Substitutions in a Nanobody Designed Against an Oceanimonas Universal Stress Protein

The target, a universal stress protein from Oceanimonas: MSVITHILYATDFSDGAAEAAALARDLAEVHGARLHLLHVITELDDRHRRGIPASVMEAFVKEVKTQAMADLHSFQRRYFQGLENQLTTELRLGHSADEILASATETGASLIVLGTRSRRGMEKWLIGSTAERVLRQSALPVLTVPKRS

The starting nanobody: QVQLQESGGGLVAAGGSLRLSCAASGNTSGIDVMGWYRQAPGKERELVASITSGGSTKYADSVKGRFTISRDNAKNTVYLAMASLKPEDTAVYYCAAELDLSKGRPPWFIIIIMYWGQGTQVTVSS

Modelled complex:
Amino acid sequence: MSVITHILYATDFSDGAAEAAALARDLAEVHGARLHLLHVITELDDRHRRGIPASVMEAFVKEVKTQAMADLHSFQRRYFQGLENQLTTELRLGHSADEILASATETGASLIVLGTRSRRGMEKWLIGSTAERVLRQSALPVLTVPKRS
Amino acid sequence: QVQLQESGGGLVAAGGSLRLSCAASGNTSGIDVMGWYRQAPGKERELVASITSGGSTKYADSVKGRFTISRDNAKNTVYLAMASLKPEDTAVYYCAAELDLSKGRPPWFIIIIMYWGQGTQVTVSS
């Protein structure tokens, strides 16, 4: 019985995305697993909604949504072309870790794959706040993929 | 989970016609928008045509007047009738189904899920 049947891969389109995407693809192919590609929009801060008419906010959200969908389709084409029949894409707006965990539950994921950010210099490599929170709160296996230099 | 199966692609001479079909299976409840995207070599994937369960349609400017999208809601099947085909219509055509849980919600609520078919090749020879 395979443990890995559904992989949720969450991306923020950052520099480290290529390594995480390649690994998520490899795992999906090796295990014959379904792949769920998620992006969470975080550009809308609750503070920006204060004092803004509803019609202006609605137009702004529509534009952000349109751009994020285009970016997600481009990301899919770049890293997951050829996997369309086992791939689902999802766009959400909200707090990254919360939406990642909710999507994993709702899609029945058996594994979560994330990129991480690293810090260099005097400190050891550190995991980003989204990945840290997902690792702390997930009931599922979580694979964090560091950026290569 | 939703699976989409395309059929009807192939090789056709310029000026010819093809009809693509896409059948949706699995948990299809809540799918409203279905349609086709296409991707030519070296180009971005583009929307060709879409149709809602209520019959509202959208077309790319490049295909307007030549392509017709239609839908059989009982069979969860969408069709693309392609007429007056040109070599520049050569591409892989992907069926897509959209589940948009954002409709009727406040504008800051966004959940959109896209399901994709494997793609079917359309080649238009001169």

The site combines a target strand, Leu87 to Leu93, with a neighbouring helical surface that includes Glu58, Val61, Lys65, Met69 and His73. The binder's CDR3 lies along the strand, where binder residues 110, 112 and 114 form backbone hydrogen bonds with target Leu93, Leu91 and Thr89. Numbering runs sequentially along each chain, without an antibody scheme.

All structures and outcomes here are computational predictions, untested by experiment. Each trial modifies the best design so far, called the template, and is compared with it.

With I110V/M114E, is the binder predicted to become less sticky toward the target? No, much stickier. Binder Val110 gives up contact with target Val61 and Leu91 but keeps Lys65 and its backbone bond to Leu93. Binder Glu114 still lies against target Met69 and adds hydrogen bonds to His73 and Thr89, which methionine did not make. These may explain the gain, though neither substitution is tested alone. Both enter the template.

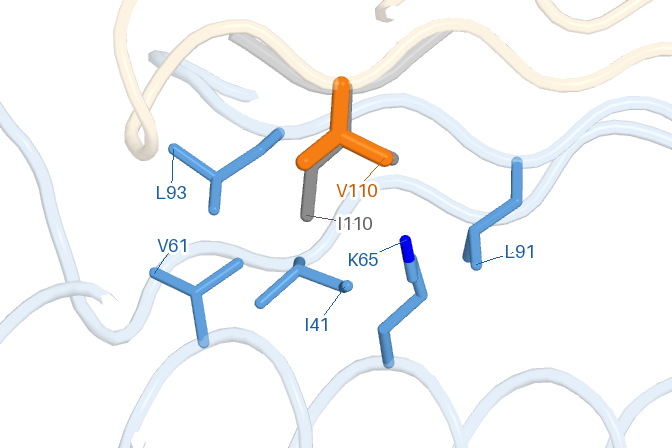
I110V near target Val61, Lys65, Leu91 and Leu93, with the old side chain gray, the new one orange and target residues blue. Only one of the repeated predictions is pictured each time, with dashes for its possible hydrogen bonds; only those that persist from model to model count as bonds in the text.

Does P107A/I113G make a better or a worse binder? A far worse one, the model predicts, and it cannot place the variant reliably. In the template, binder Pro107 rests on target Met57 and Glu58, and binder Ile113 on Glu90. Both replacements offer less surface, and glycine may also loosen the paired strand.

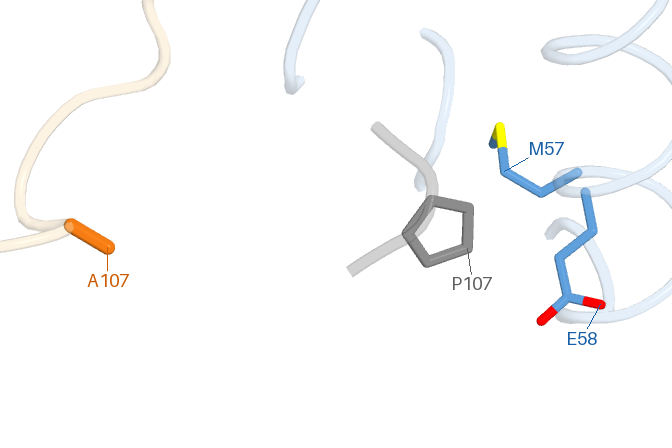
P107A laid onto the template's pose, near target Met57 and Glu58.

What happens to binding with V110I/I111P? It is predicted to deteriorate sharply. Binder Ile110 loses the backbone pairing with target Leu93, while Pro111 still touches Arg92. The starting design pairs normally with isoleucine at 110, so the likelier culprit is proline, whose ring restricts the backbone and suits strands poorly.

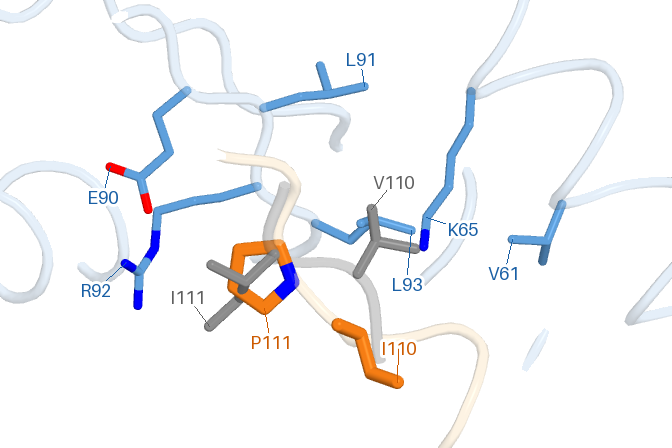
V110I/I111P among target Val61, Lys65 and Glu90 to Leu93.

How does P107I/I112P rate as a modification? Very harmful to predicted binding, with no dependable placement. Binder Ile112 in the template touches target Lys65 and Met69 and pairs with the Leu91 backbone. Proline has no amide hydrogen to donate, which could break that pairing. The effect of isoleucine at 107 cannot be separated.

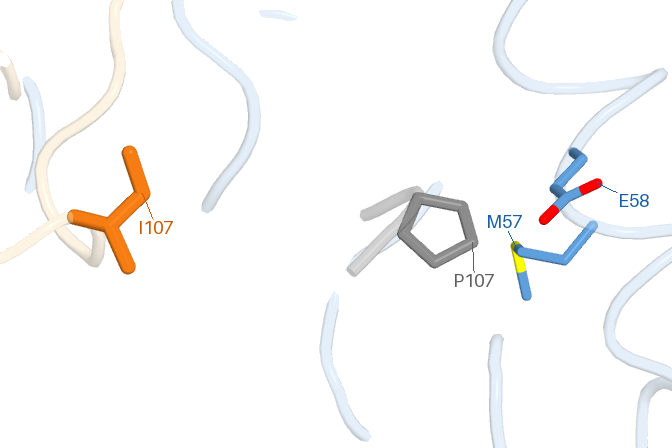
P107I laid onto the template's pose, beside target Met57 and Glu58.

Would I112T/Y115L help or hurt the interaction? It is expected to hurt greatly, and the binding position becomes uncertain. Threonine puts a smaller, polar side chain by target Met69, while leucine removes the binder's aromatic ring from target Thr88. Either loss could matter.

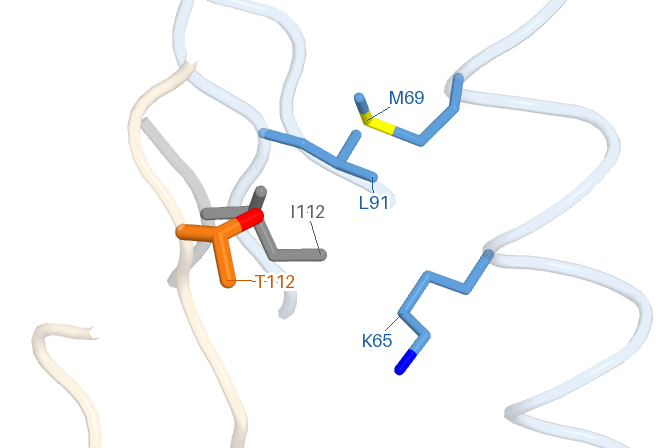
I112T laid onto the template's pose, near target Lys65, Met69 and Leu91.

Does P107V/I111E leave the binder less sticky? Yes, according to the prediction. Binder Val107 keeps proline's contacts with target Met57 and Glu58. Binder Glu111 forms a salt bridge with target Arg92 but also sits close to Glu90 and Glu106, so repulsion from two acids may outweigh the one attraction.

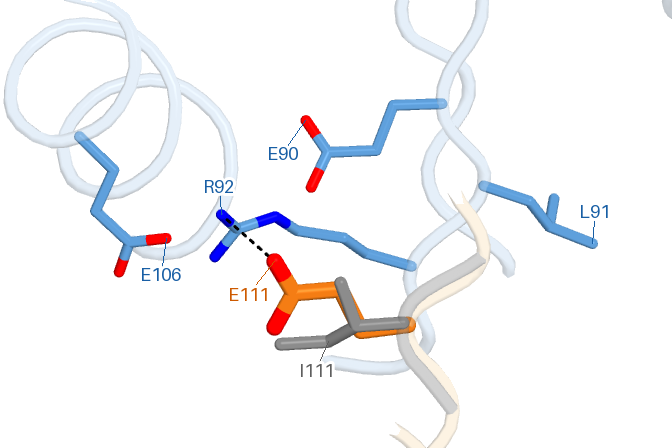
I111E among target Glu90, Leu91, Arg92 and Glu106.

Is the binder better or worse with I112L/Y115Q? Far worse in the model, which finds no convincing pose. Leucine keeps binder position 112 hydrophobic but moves the branch point of the side chain facing target Met69. Glutamine replaces the ring on target Thr88 with a flexible polar group. This is another setback involving the loss of binder Tyr115.

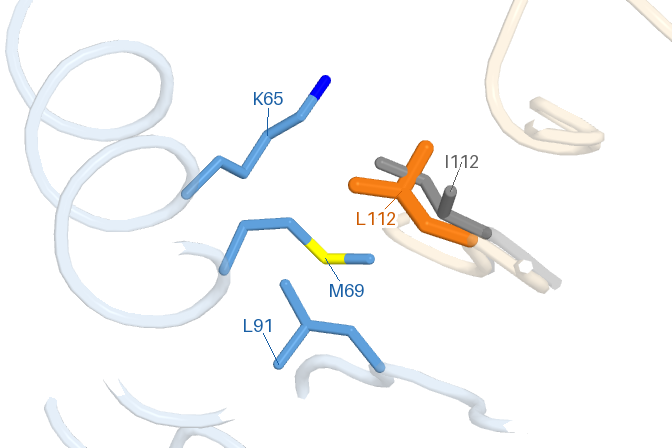
I112L near target Lys65, Met69 and Leu91.

How does binding respond to I111L/I112L? It is predicted to weaken. Binder Leu111 touches target Glu90 as well as Arg92. Binder Leu112 keeps the backbone bond to target Leu91 and packs against that residue, but loses Lys65 and Met69, possibly a poor trade. Since a pose survives here with Leu112, losing Tyr115 probably contributed to the previous trial's larger drop.

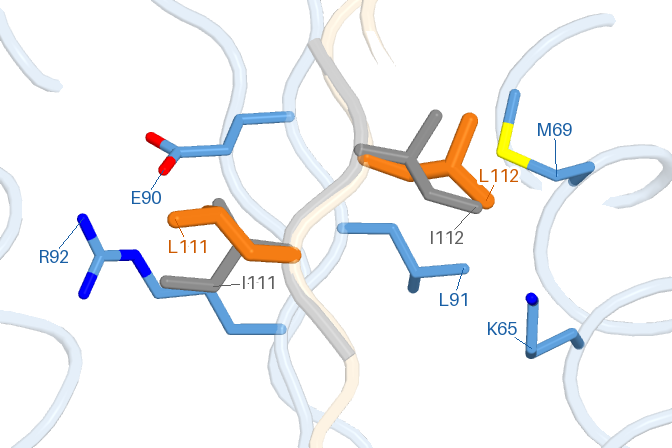
I111L/I112L among target Lys65, Met69, Glu90, Leu91 and Arg92.

How should I111V/Y115R be rated? As very harmful to modelled binding, with the pose left in doubt. Valine only slightly shortens the binder side chain on target Arg92, whereas arginine swaps the ring on target Thr88 for a long, charged chain. Suspicion again falls on removing binder Tyr115, though that change is never made alone.

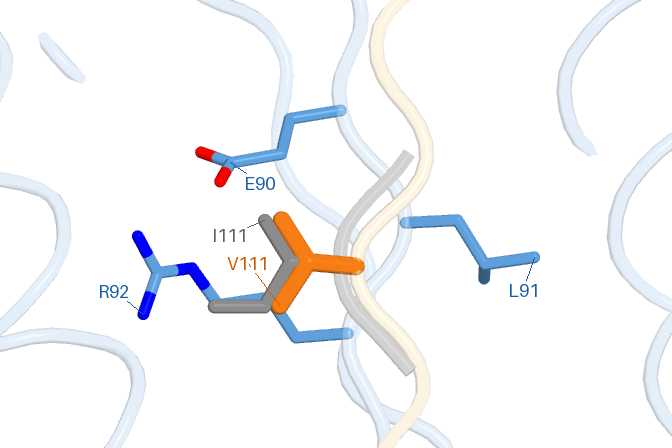
I111V near target Glu90, Leu91 and Arg92.

Does I112G/I113Y help or hurt? The prediction is that it hurts badly, leaving no trustworthy arrangement. Glycine strips away the binder side chain that meets target Lys65 and Met69 and makes the paired backbone more flexible. Tyrosine adds bulk by target Glu90, with an effect that cannot be judged separately.

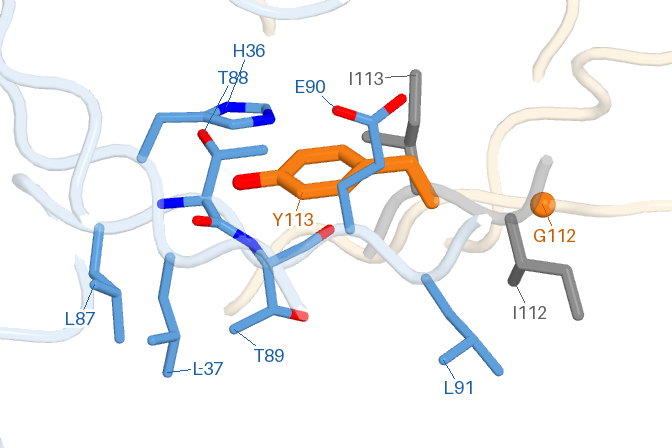
I112G/I113Y laid onto the template's pose, near target His36, Leu37 and Leu87 to Leu91.

With W108N/E114S, does stickiness fall? Yes, steeply in the model, and the binder's position is unresolved. In the template, binder Trp108 rests on target Arg49, and binder Glu114 hydrogen bonds to His73 and Thr89. Asparagine offers far less packing surface, and serine is probably too short to reach both partners.

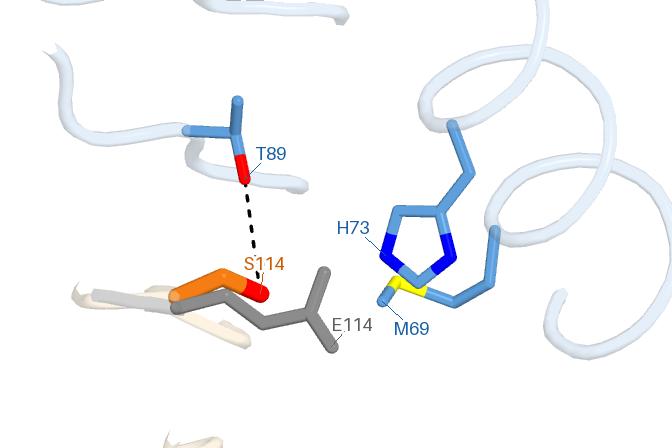
E114S near target Met69, His73 and Thr89.

Does P107L/I113M give a better binder or a worse one? A worse one, as predicted. Binder Leu107 adds target Val61 to its contacts with Met57 and Glu58, and binder Met113 reaches His36 as well as Glu90. The added contacts do not explain the decline, although proline and isoleucine might hold the backbone in shape better.

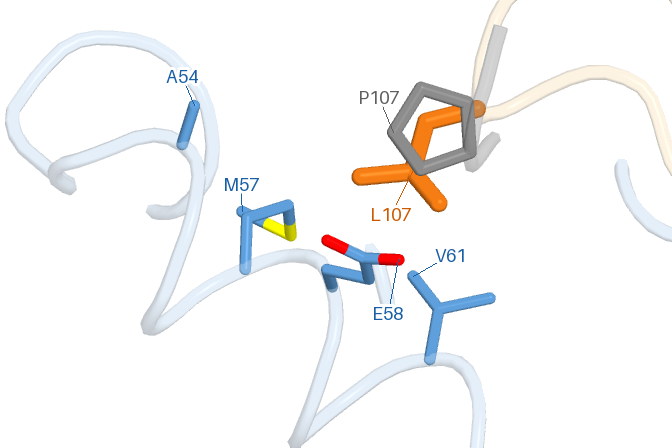
P107L beside target Ala54, Met57, Glu58 and Val61.

What becomes of binding with P107T/I112L? It is expected to deteriorate. Binder Thr107 gains target Val61 but leaves Met57. Binder Leu112 keeps Met69 and the backbone pairing, trading contact with Lys65 for Leu91. Every variant carrying Leu112 falls behind, which suggests that it offers no advantage over isoleucine.

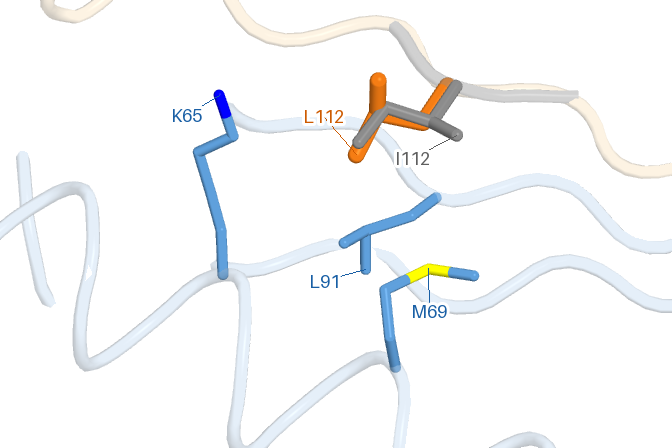
I112L beside target Lys65, Met69 and Leu91.

How does I111P/E114M rate? Very harmful by prediction, with no reliable pose. Proline again interrupts the binder strand opposite target Arg92. Returning to methionine removes the carboxylate that hydrogen bonds at target His73 and Thr89. The starting design holds a pose with Met114, so proline probably contributes to the loss.

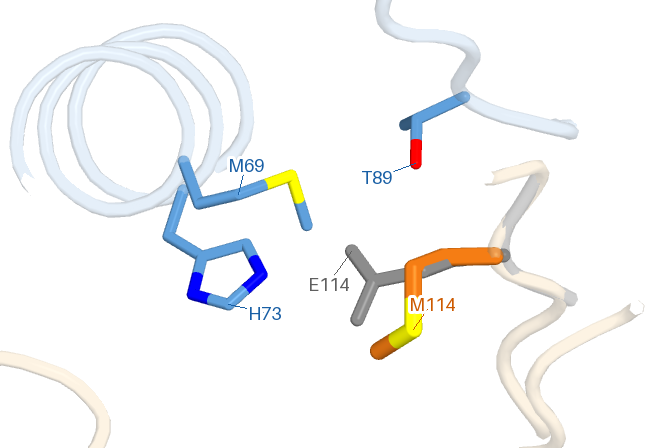
E114M laid onto the template's pose, near target Met69, His73 and Thr89.

Would P107F/I111R help or hurt the interaction? Help, the model predicts. Binder Phe107 covers target Met57, Glu58 and Val61. Leucine reaches the same residues, so any benefit here may come from the broad, flat ring. Binder Arg111 stays against target Arg92 despite their like charges and gains a salt bridge with Glu106. Together with the glutamate trial, this suggests that the patch prefers a positive charge. Credit cannot be divided, and both substitutions join the template.

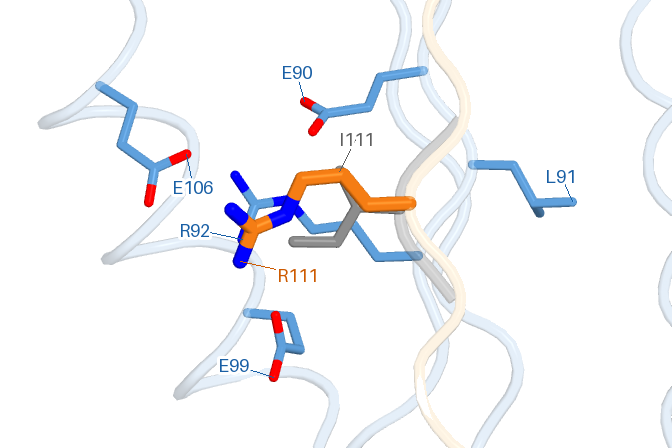
I111R among target Glu90, Leu91, Arg92, Glu99 and Glu106.

Does F107Y/I112W make the binder less sticky? No, it is predicted to be stickier. Binder Tyr107 keeps phenylalanine's contacts and adds target Ala54. Binder Trp112 gives up target Lys65 but spans Met69, His73 and Leu91 with the backbone pairing intact, perhaps filling the space between helix and strand more fully. In the framework, binder Arg45 gains hydrogen bonds to target Gln76 and Gln81, while binder Tyr37 leaves His73. Both substitutions are kept, their separate effects unknown.

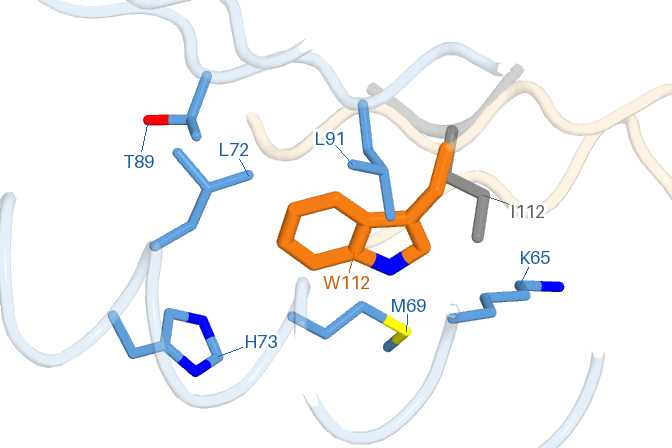
I112W among target Lys65, Met69, Leu72, His73, Thr89 and Leu91.

The best design overall carries P107Y/I110V/I111R/I112W/M114E. It has a confidently modelled interface and is predicted to bind far better than the start.

Its sequence: QVQLQESGGGLVAAGGSLRLSCAASGNTSGIDVMGWYRQAPGKERELVASITSGGSTKYADSVKGRFTISRDNAKNTVYLAMASLKPEDTAVYYCAAELDLSKGRPYWFVRWIEYWGQGTQVTVSS

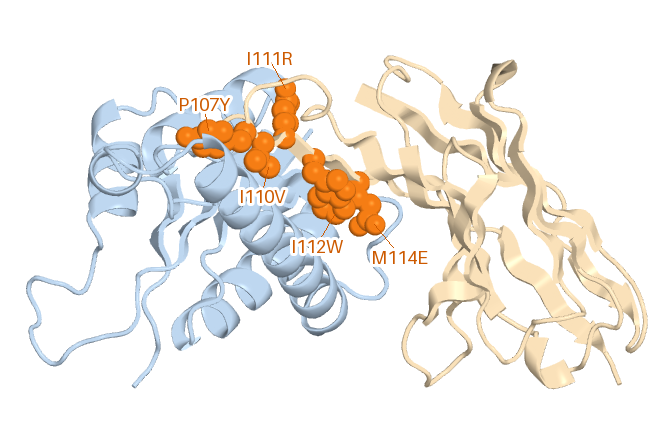
The final complex, with the target pale blue, the binder pale orange and side chains that differ from the start as orange spheres.

What does this target want from a binder? The predictions favor an unbroken CDR3 strand, with binder positions 110, 112 and 114 paired to target Leu93, Leu91 and Thr89. They favor an aromatic ring at 107 against target Ala54, Met57, Glu58 and Val61, valine at 110, and tryptophan at 112 across Met69, His73 and Leu91. Binder position 111 appears to suit arginine, which in the final design bridges to target Glu90 and Glu106. Position 114 suits glutamate, whose side chain ends up hydrogen bonded to target His73 and Gln76.

The predictions also favor keeping binder Trp108, Ile113 and Tyr115. Framework residues support the final interface, with binder Glu44 and Arg45 forming salt bridges to target Arg77 and Glu84. Disfavored choices include proline or glycine within the strand, an acid at 111, leucine or threonine at 112, and non-aromatic replacements for Pro107. Because substitutions always come in pairs, these preferences remain inferences.